Scientist: The target is an alpha/beta hydrolase from Anaerostipes, possibly a single domain of it.

Target sequence: MKEKAMALILPGLGYHSDKPLLYYAKKRFQKRGYKIREIVYRNLPEWSEDNLDILADIVTDQAEEQLRQIDAESYEDIVFISKSIGSVAACRMIEEWNKKWEHICFTPVNLTVPLLQPENTMVFSGTADPLINTAELKKVCKHREIPLYLIEDGNHSLETGDVLQDLRQLRRIMGIL

Starting minibinder: MRTPSENDAYREAARVGRRLKRAAYERRGGRPTEDDRRLLELLQQLRAAIRAKDAAEQRRIAAAGRELLDRVER

Computed backbone of the complex, before any changes:
């Protein structure tokens, strides 16, 4: 058995690891024998439209410090599972560690888009998500040959407000993982 | 793909760049000082060194950035 596989969870600010996308993604990977590790943010400034770039930097720095405390070299397989602003940190960490780690990217923000890497990334985004330019995301993912799964009328949680439809989409998303 | 040595420089440069940007942001409400000008100057130079893939320049500017940050963050 490959001794060591790790799934690193990078949550959003208000989208915690117990929320449906991250909760079920964790369970899917845990069943495959992945060790689950979760990034925890501390003392973040309040979000505003003019500080999102700074928030992403703080989130990145905190996530990188926590990854440095993990013996990443002991794992043969690593997957980053990110949400929202956490996806900025995930992209930066994979680039800065110079690795081809898998990245499951939930609901990227506009800051994420130029950072998305080919080969080992898949992206899930809602067409009604106000925090992302869907047209630009589609353009970049097509150009870089990154699998992009769009949730029609999905918001920043990949939800439409119709519970049964949302459960069907969640099931579909988890089946892709 | 960067060599291990080039990647060490890049990772440090990226980290210092974020610290420089944060320091400049946190000081934005005051009257500009020479330290504020130097923060932005180093950030610009560091970004240019990253774009140029110049590891030696990345290291040199990151070292200067760390030194300035140690003073202004005290």
């Amino acid at each position: 058995m490959k001794e060591k596989a790790m799934a690193l969870i990078l949550p959003g600010l208000g989208y915690h690891s117990d929320k449906p996308l991250l909760y079920y993604a964790k369970k899917r990977f845990q069943k495959r024998g992945y060790k689950i590790r979760e990034i925890v943010y501390r003392n973040l400034p309040e979000w505003s439209e003019d500080n999102l770039d700074i928030l992403a930097d703080i989130v990145t720095d905190q996530a990188e410090e926590q990854l440095r405390q993990i013996d990443a070299e002991s794992y043969e397989d690593i997957v980053f599972i990110s949400k929202s602003i956490g996806s900025v940190a995930a992209c930066r960490m994979i680039e800065e560690w110079n690795k081809k780690w898998e990245h499951i990217c939930f609901t990227p923000v506009n800051l994420t888009v130029p950072l998305l890497q080919p080969e080992n990334t898949m992206v899930f985004s809602g067409t009604a998500d106000p925090l992302i330019n869907t047209a630009e995301l589609k353009k970049v993912c097509k150009h870089r040959e990154i699998p992009l799964y769009l949730i029609e009328d999905g918001n920043h949680s990949l939800e439409t407000g119709d519970v049964l439809q949302d459960l069907r989409q969640l099931r579909r998303i988890m089946g892709i993982l | 793909m960067r060599t291990p040595s080039e990647n060490d420089a890049y990772r440090e440069a990226a980290r210092v760049g974020r610290r420089l940007k944060r320091a400049a942001y946190e000081r934005r409400g005051g009257r500009p000082t020479e330290d504020d000008r130097r923060l932005l100057e180093l950030l610009q130079q560091l970004r240019a060194a990253i774009r140029a893939k110049d590891a030696a320049e990345q290291r040199r500017i990151a070292a200067a950035g760390r030194e300035l940050l140690d003073r202004v963050e005290r």

Nothing here is measured in a lab; structures and effects alike are computer predictions.

What does R11Q+K21E do? In the binder's first helix, R11 rests against target E96 and W97, while K21 forms salt bridges with target D53 and D57 and touches I54.

Colleague: Predicted affinity decreases sharply, and the mutant has no reliable placement on the target. Glutamate facing those aspartates would probably be repelled, and glutamine lacks arginine's charge beside E96. Either replacement could be responsible.

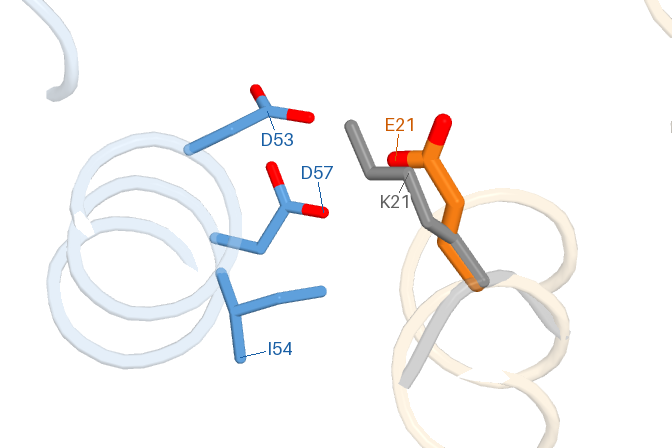
K21E overlaid on the parent's pose near D53, I54 and D57, with the old side chain gray, the new one orange and target residues blue. The close-ups each come from a single predicted structure, whose polar contacts are dashed; a bond that most other predictions lack is treated as absent in the text.

Scientist: And R15W+K21N? Binder R15, on the same helix, sits near the like charge of target R68, and K21 has its aspartate partners.

Colleague: Predicted affinity is essentially unchanged, so the parent stays. W15 only grazes target D61, while N21 hydrogen-bonds to D53 and D57 and still touches I54. Binder R47 also pairs with D53. Neutral hydrogen bonds may substitute for the lysine's salt bridges, though the two replacements could offset each other.

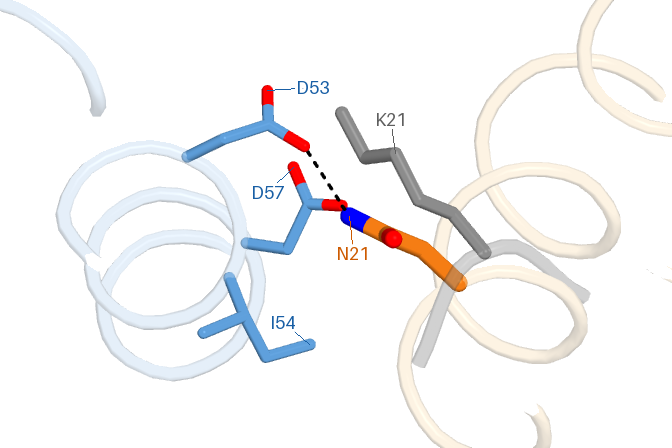
K21N with target D53, I54 and D57.

Scientist: What about N7Y? Early in the first helix, N7 hydrogen-bonds to the backbone of target E96 and leans on N98, a loop residue.

Colleague: This mutant is less likely to bind, by the model. Y7 touches both residues and hydrogen-bonds to N98, and binder R11 takes over the bond to the E96 backbone. However, binder R2 loses its hold on target E95, and M1 leaves N98. The bulky ring may displace the binder's N-terminal loop.

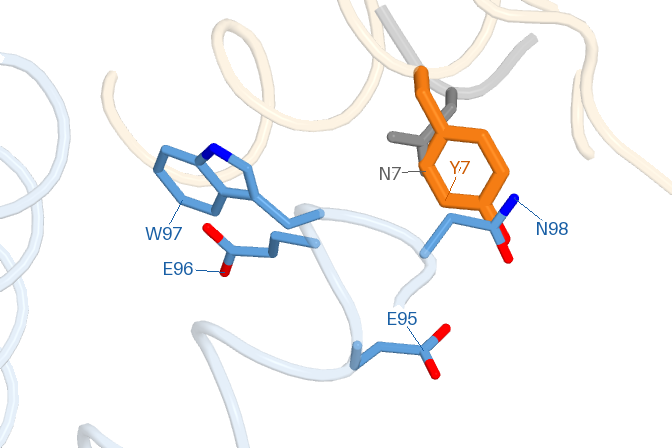
N7Y beside target E95, E96, W97 and N98.

Scientist: How does K21I+R22V fare? Besides its salt bridges, K21 lies near target R92, another positive charge. Binder R22 lies against target I58.

Colleague: The pair is expected to enhance affinity, and this mutant becomes the parent. I21 rests on D57 and V22 on I58. Elsewhere, binder Y10 gains a hydrogen bond to target E95 and R15 settles against E64 and R68, while R18 loses its salt bridge to D61. Valine may suit the hydrophobic I58, and removing the charge near R92 may help, but I can't separate the effects.

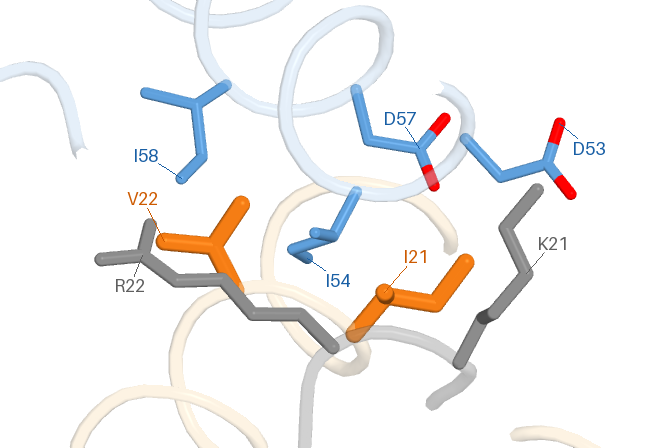
K21I+R22V with target D53, I54, D57 and I58.

Scientist: What happens with R18L+I21K? Midway along the helix, R18 lies across target D57 and T60 and forms a salt bridge with E96. I21 touches D57.

Colleague: It comes out far behind in the prediction, with no dependable binding arrangement. Lysine at 21 was compatible with the starting interface, so I suspect R18L more. Leucine has neither the reach nor the charge to pair with E96.

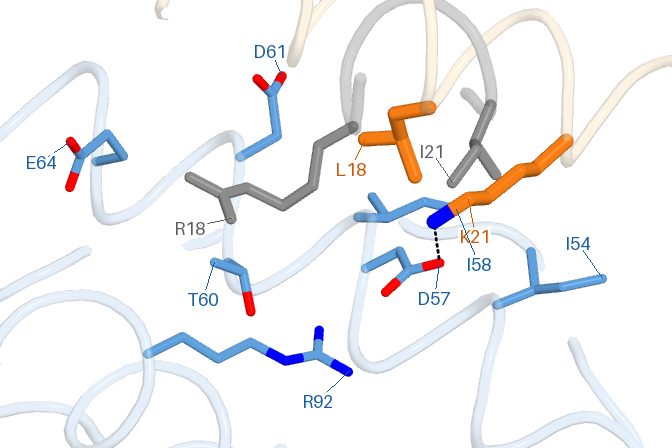
R18L+I21K among target I54, D57, I58, T60, D61, E64 and R92.

Scientist: And A14S+R18M? Binder A14, a helical turn before R18, sits against target E96, the arginine's salt-bridge partner.

Colleague: Again predicted affinity decreases steeply, and the model cannot position the binder with confidence. Methionine is long and flexible but uncharged, which suggests that length alone is insufficient among these acidic residues. Serine could also contribute, since it favors helices less than alanine does.

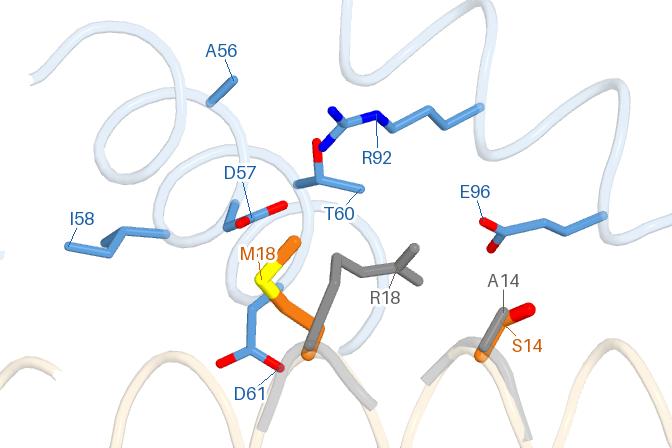
A14S+R18M overlaid on the parent's pose, near target D57, T60, D61, R92 and E96.

Scientist: What does V22I do? The valine's contact is target I58.

Colleague: The mutant is more likely to bind, by the model, and is carried forward as the parent. I22 keeps I58 and also reaches D57 and D61, although binder I21 eases away from D57 and Y25 from I58. The extra carbon probably lets this branched side chain cover more of the target helix.

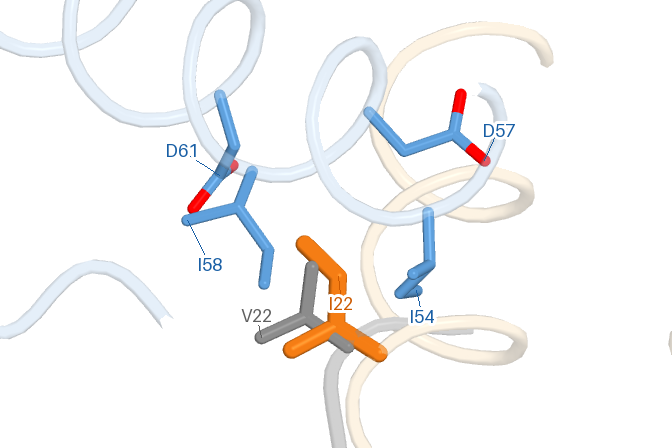
V22I with target I54, D57, I58 and D61.

Scientist: How about E34A+L68V? These are in the binder's second and third helices, respectively, and neither makes steady contact with the target.

Colleague: The prediction puts it about level with the parent, which we keep. A34 and V68 make no lasting contact either, so their position off the interface likely explains the result.

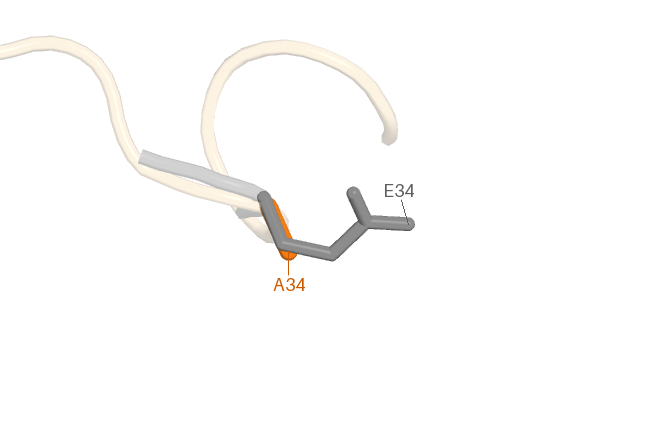
E34A, with no target residue close enough to be drawn.

Scientist: And Y10F+I21R? In the first helix, Y10 lies against target E95 and E96 and hydrogen-bonds to E95. I21 now only brushes target I54 and D57.

Colleague: Predicted affinity hardly moves, and the parent is retained. F10 keeps the ring contacts without the hydrogen bond. R21 forms a salt bridge with D57 but also approaches R92, so attraction and repulsion may cancel. The tyrosine hydroxyl looks dispensable, unless R21 is compensating for its loss.

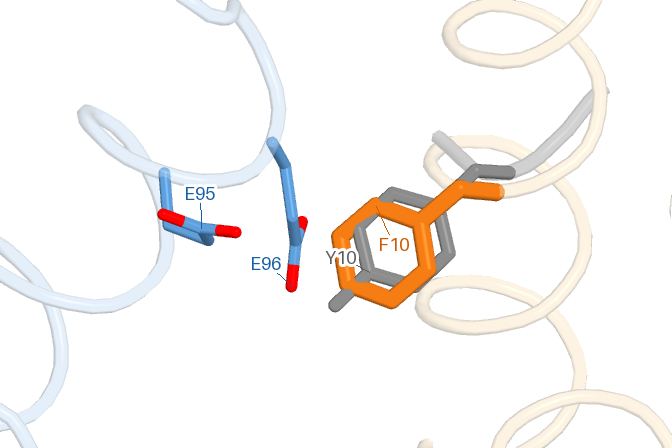
Y10F against target E95 and E96.

Scientist: What about A14K alone? The alanine's methyl group meets target E96.

Colleague: That is expected to reduce affinity greatly, and no convincing complex emerges. Lysine beside a glutamate sounds favorable, but the helix approaches the target closely here, and there is probably no room for a long side chain.

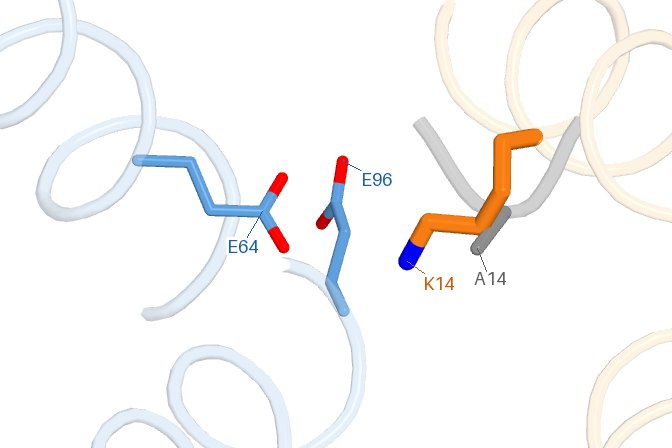
A14K near target E64 and E96.

Scientist: How does N7Y+R11F do? In this parent, N7 still bonds to the target's E96 backbone and touches N98, and R11 rests on E96 and W97.

Colleague: This mutant is much less likely to bind, by the model. Y7 keeps only N98 and F11 only W97, so both let go of E96. Binder R2 also loses its bond to the E95 backbone, and R15 leaves target E64. N7Y was unfavorable in an earlier parent, and phenylalanine cannot supply the backbone bond that R11 provided then.

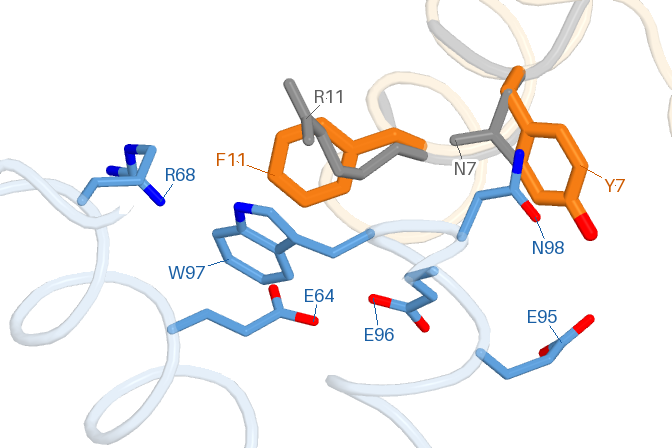
N7Y+R11F with target E64, R68, E95, E96, W97 and N98.

Scientist: What of R2Y+R18N? From the N-terminal loop, R2 holds target E95 through a salt bridge and a hydrogen bond to its backbone. R18 touches D57 and T60 and now pairs with both E64 and E96.

Colleague: Predicted affinity decreases drastically, leaving no trustworthy pose. Both replacements remove a positive charge facing glutamate, and asparagine is probably too short to span R18's partners. Every mutant lacking R18 has done badly, though each carries a second replacement.

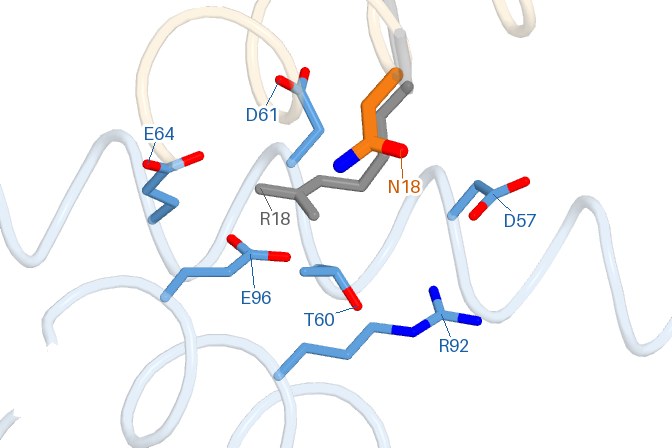
R18N overlaid on the parent's pose, near target D57, T60, D61, E64, R92 and E96.

Scientist: And R11F by itself, changing the arginine that lies on target E96 and W97?

Colleague: It comes out well behind the parent in the prediction, a large loss even without N7Y. F11 touches target W97 and R68 but not E96. Binder R15 again loses E64, while M1 regains N98. An aromatic neighbor for the tryptophan apparently cannot make up for a flexible, positive side chain beside the glutamate.

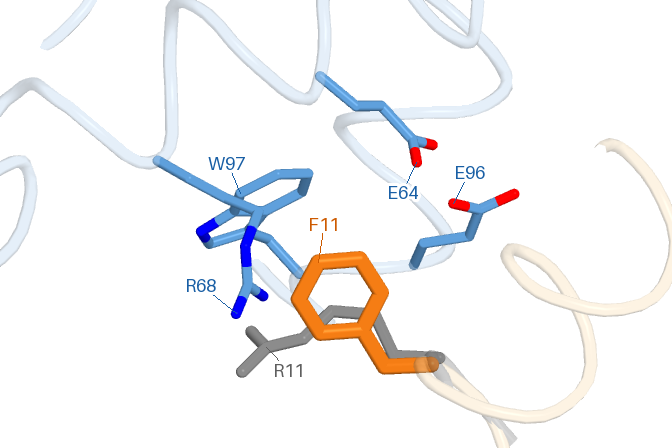
R11F among target E64, R68, E96 and W97.

Scientist: What does Y25T do? Toward the far end of the first helix, Y25 rests on target I54.

Colleague: The replacement is expected to reduce affinity severely, and the binder's placement becomes uncertain. Threonine is probably too small to cover I54 as the ring does, and it is less comfortable in a helix. This hydrophobic contact may secure that end of the interface.

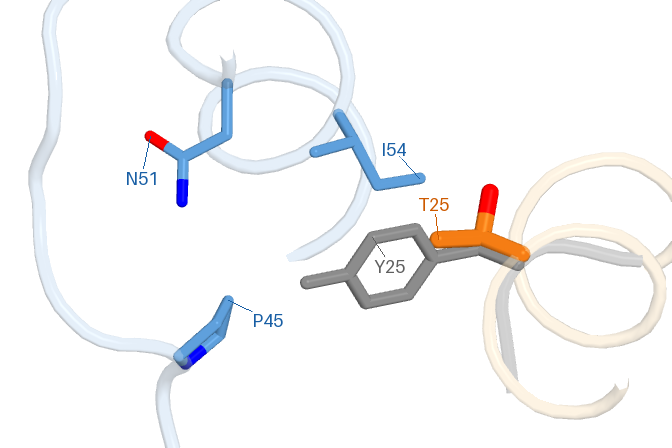
Y25T overlaid on the parent's pose, near target P45, N51 and I54.

Scientist: And R2K+R15S? R2 grips the side chain and backbone of target E95, while R15 lies on target E64, close to R68.

Colleague: Predicted affinity decreases by a wide margin. K2 keeps the salt bridge but loses the backbone hydrogen bond, and S15 gives up E64 and scarcely reaches R68. Arginine's broader hydrogen bonding may matter at position 2. Position 15 accepted tryptophan in an earlier mutant, so any cost there may reflect lost bulk more than lost charge. Neither replacement is isolated.

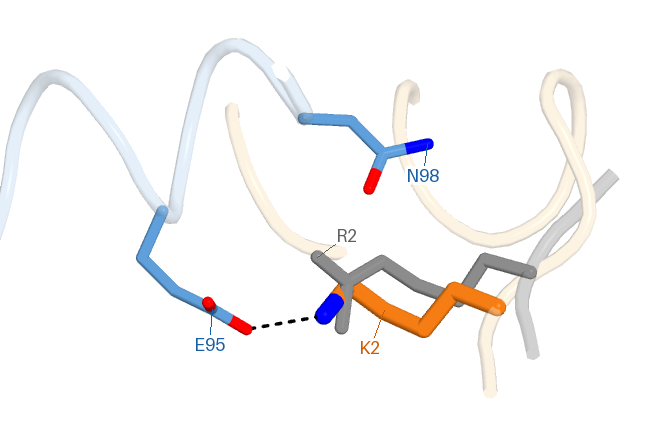
R2K beside target E95 and N98.

Scientist: Which design is best overall?

Colleague: The one carrying K21I+R22I, reached through K21I+R22V and then V22I. It comes out ahead of the starting design in the prediction, and its interface is modelled with confidence.

Final sequence: MRTPSENDAYREAARVGRRLIIAAYERRGGRPTEDDRRLLELLQQLRAAIRAKDAAEQRRIAAAGRELLDRVER

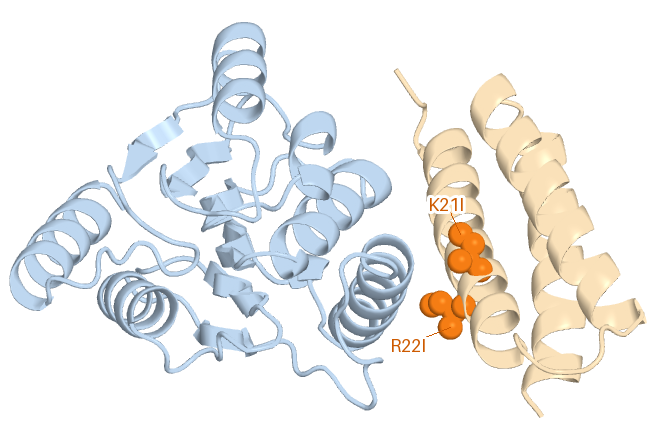
The whole final complex, with the target pale blue, the binder pale orange and side chains that differ from the start as orange spheres.

Scientist: So what does this target want from a binder?

Colleague: The predictions favor a helix that lays arginines along the target's acidic surface and hydrophobic side chains over its isoleucines. Around target E95 and E96, they favor arginine at binder position 11, a small alanine at 14, asparagine at 7 for the backbone bond, and an aromatic ring at 10. R18, pairing with E64 and E96, and R2, holding E95, also look important, though that evidence comes from paired replacements. At the other end, isoleucine at 22 covers target I58 and tyrosine at 25 covers I54.

Position 21 appears to accept neutral or positive side chains, but an acidic one is suspect beside D53 and D57. The predictions argue against tyrosine at 7, phenylalanine at 11, a long side chain at 14 and a small one at 25, and more tentatively against shrinking 15 or removing the charge at 18.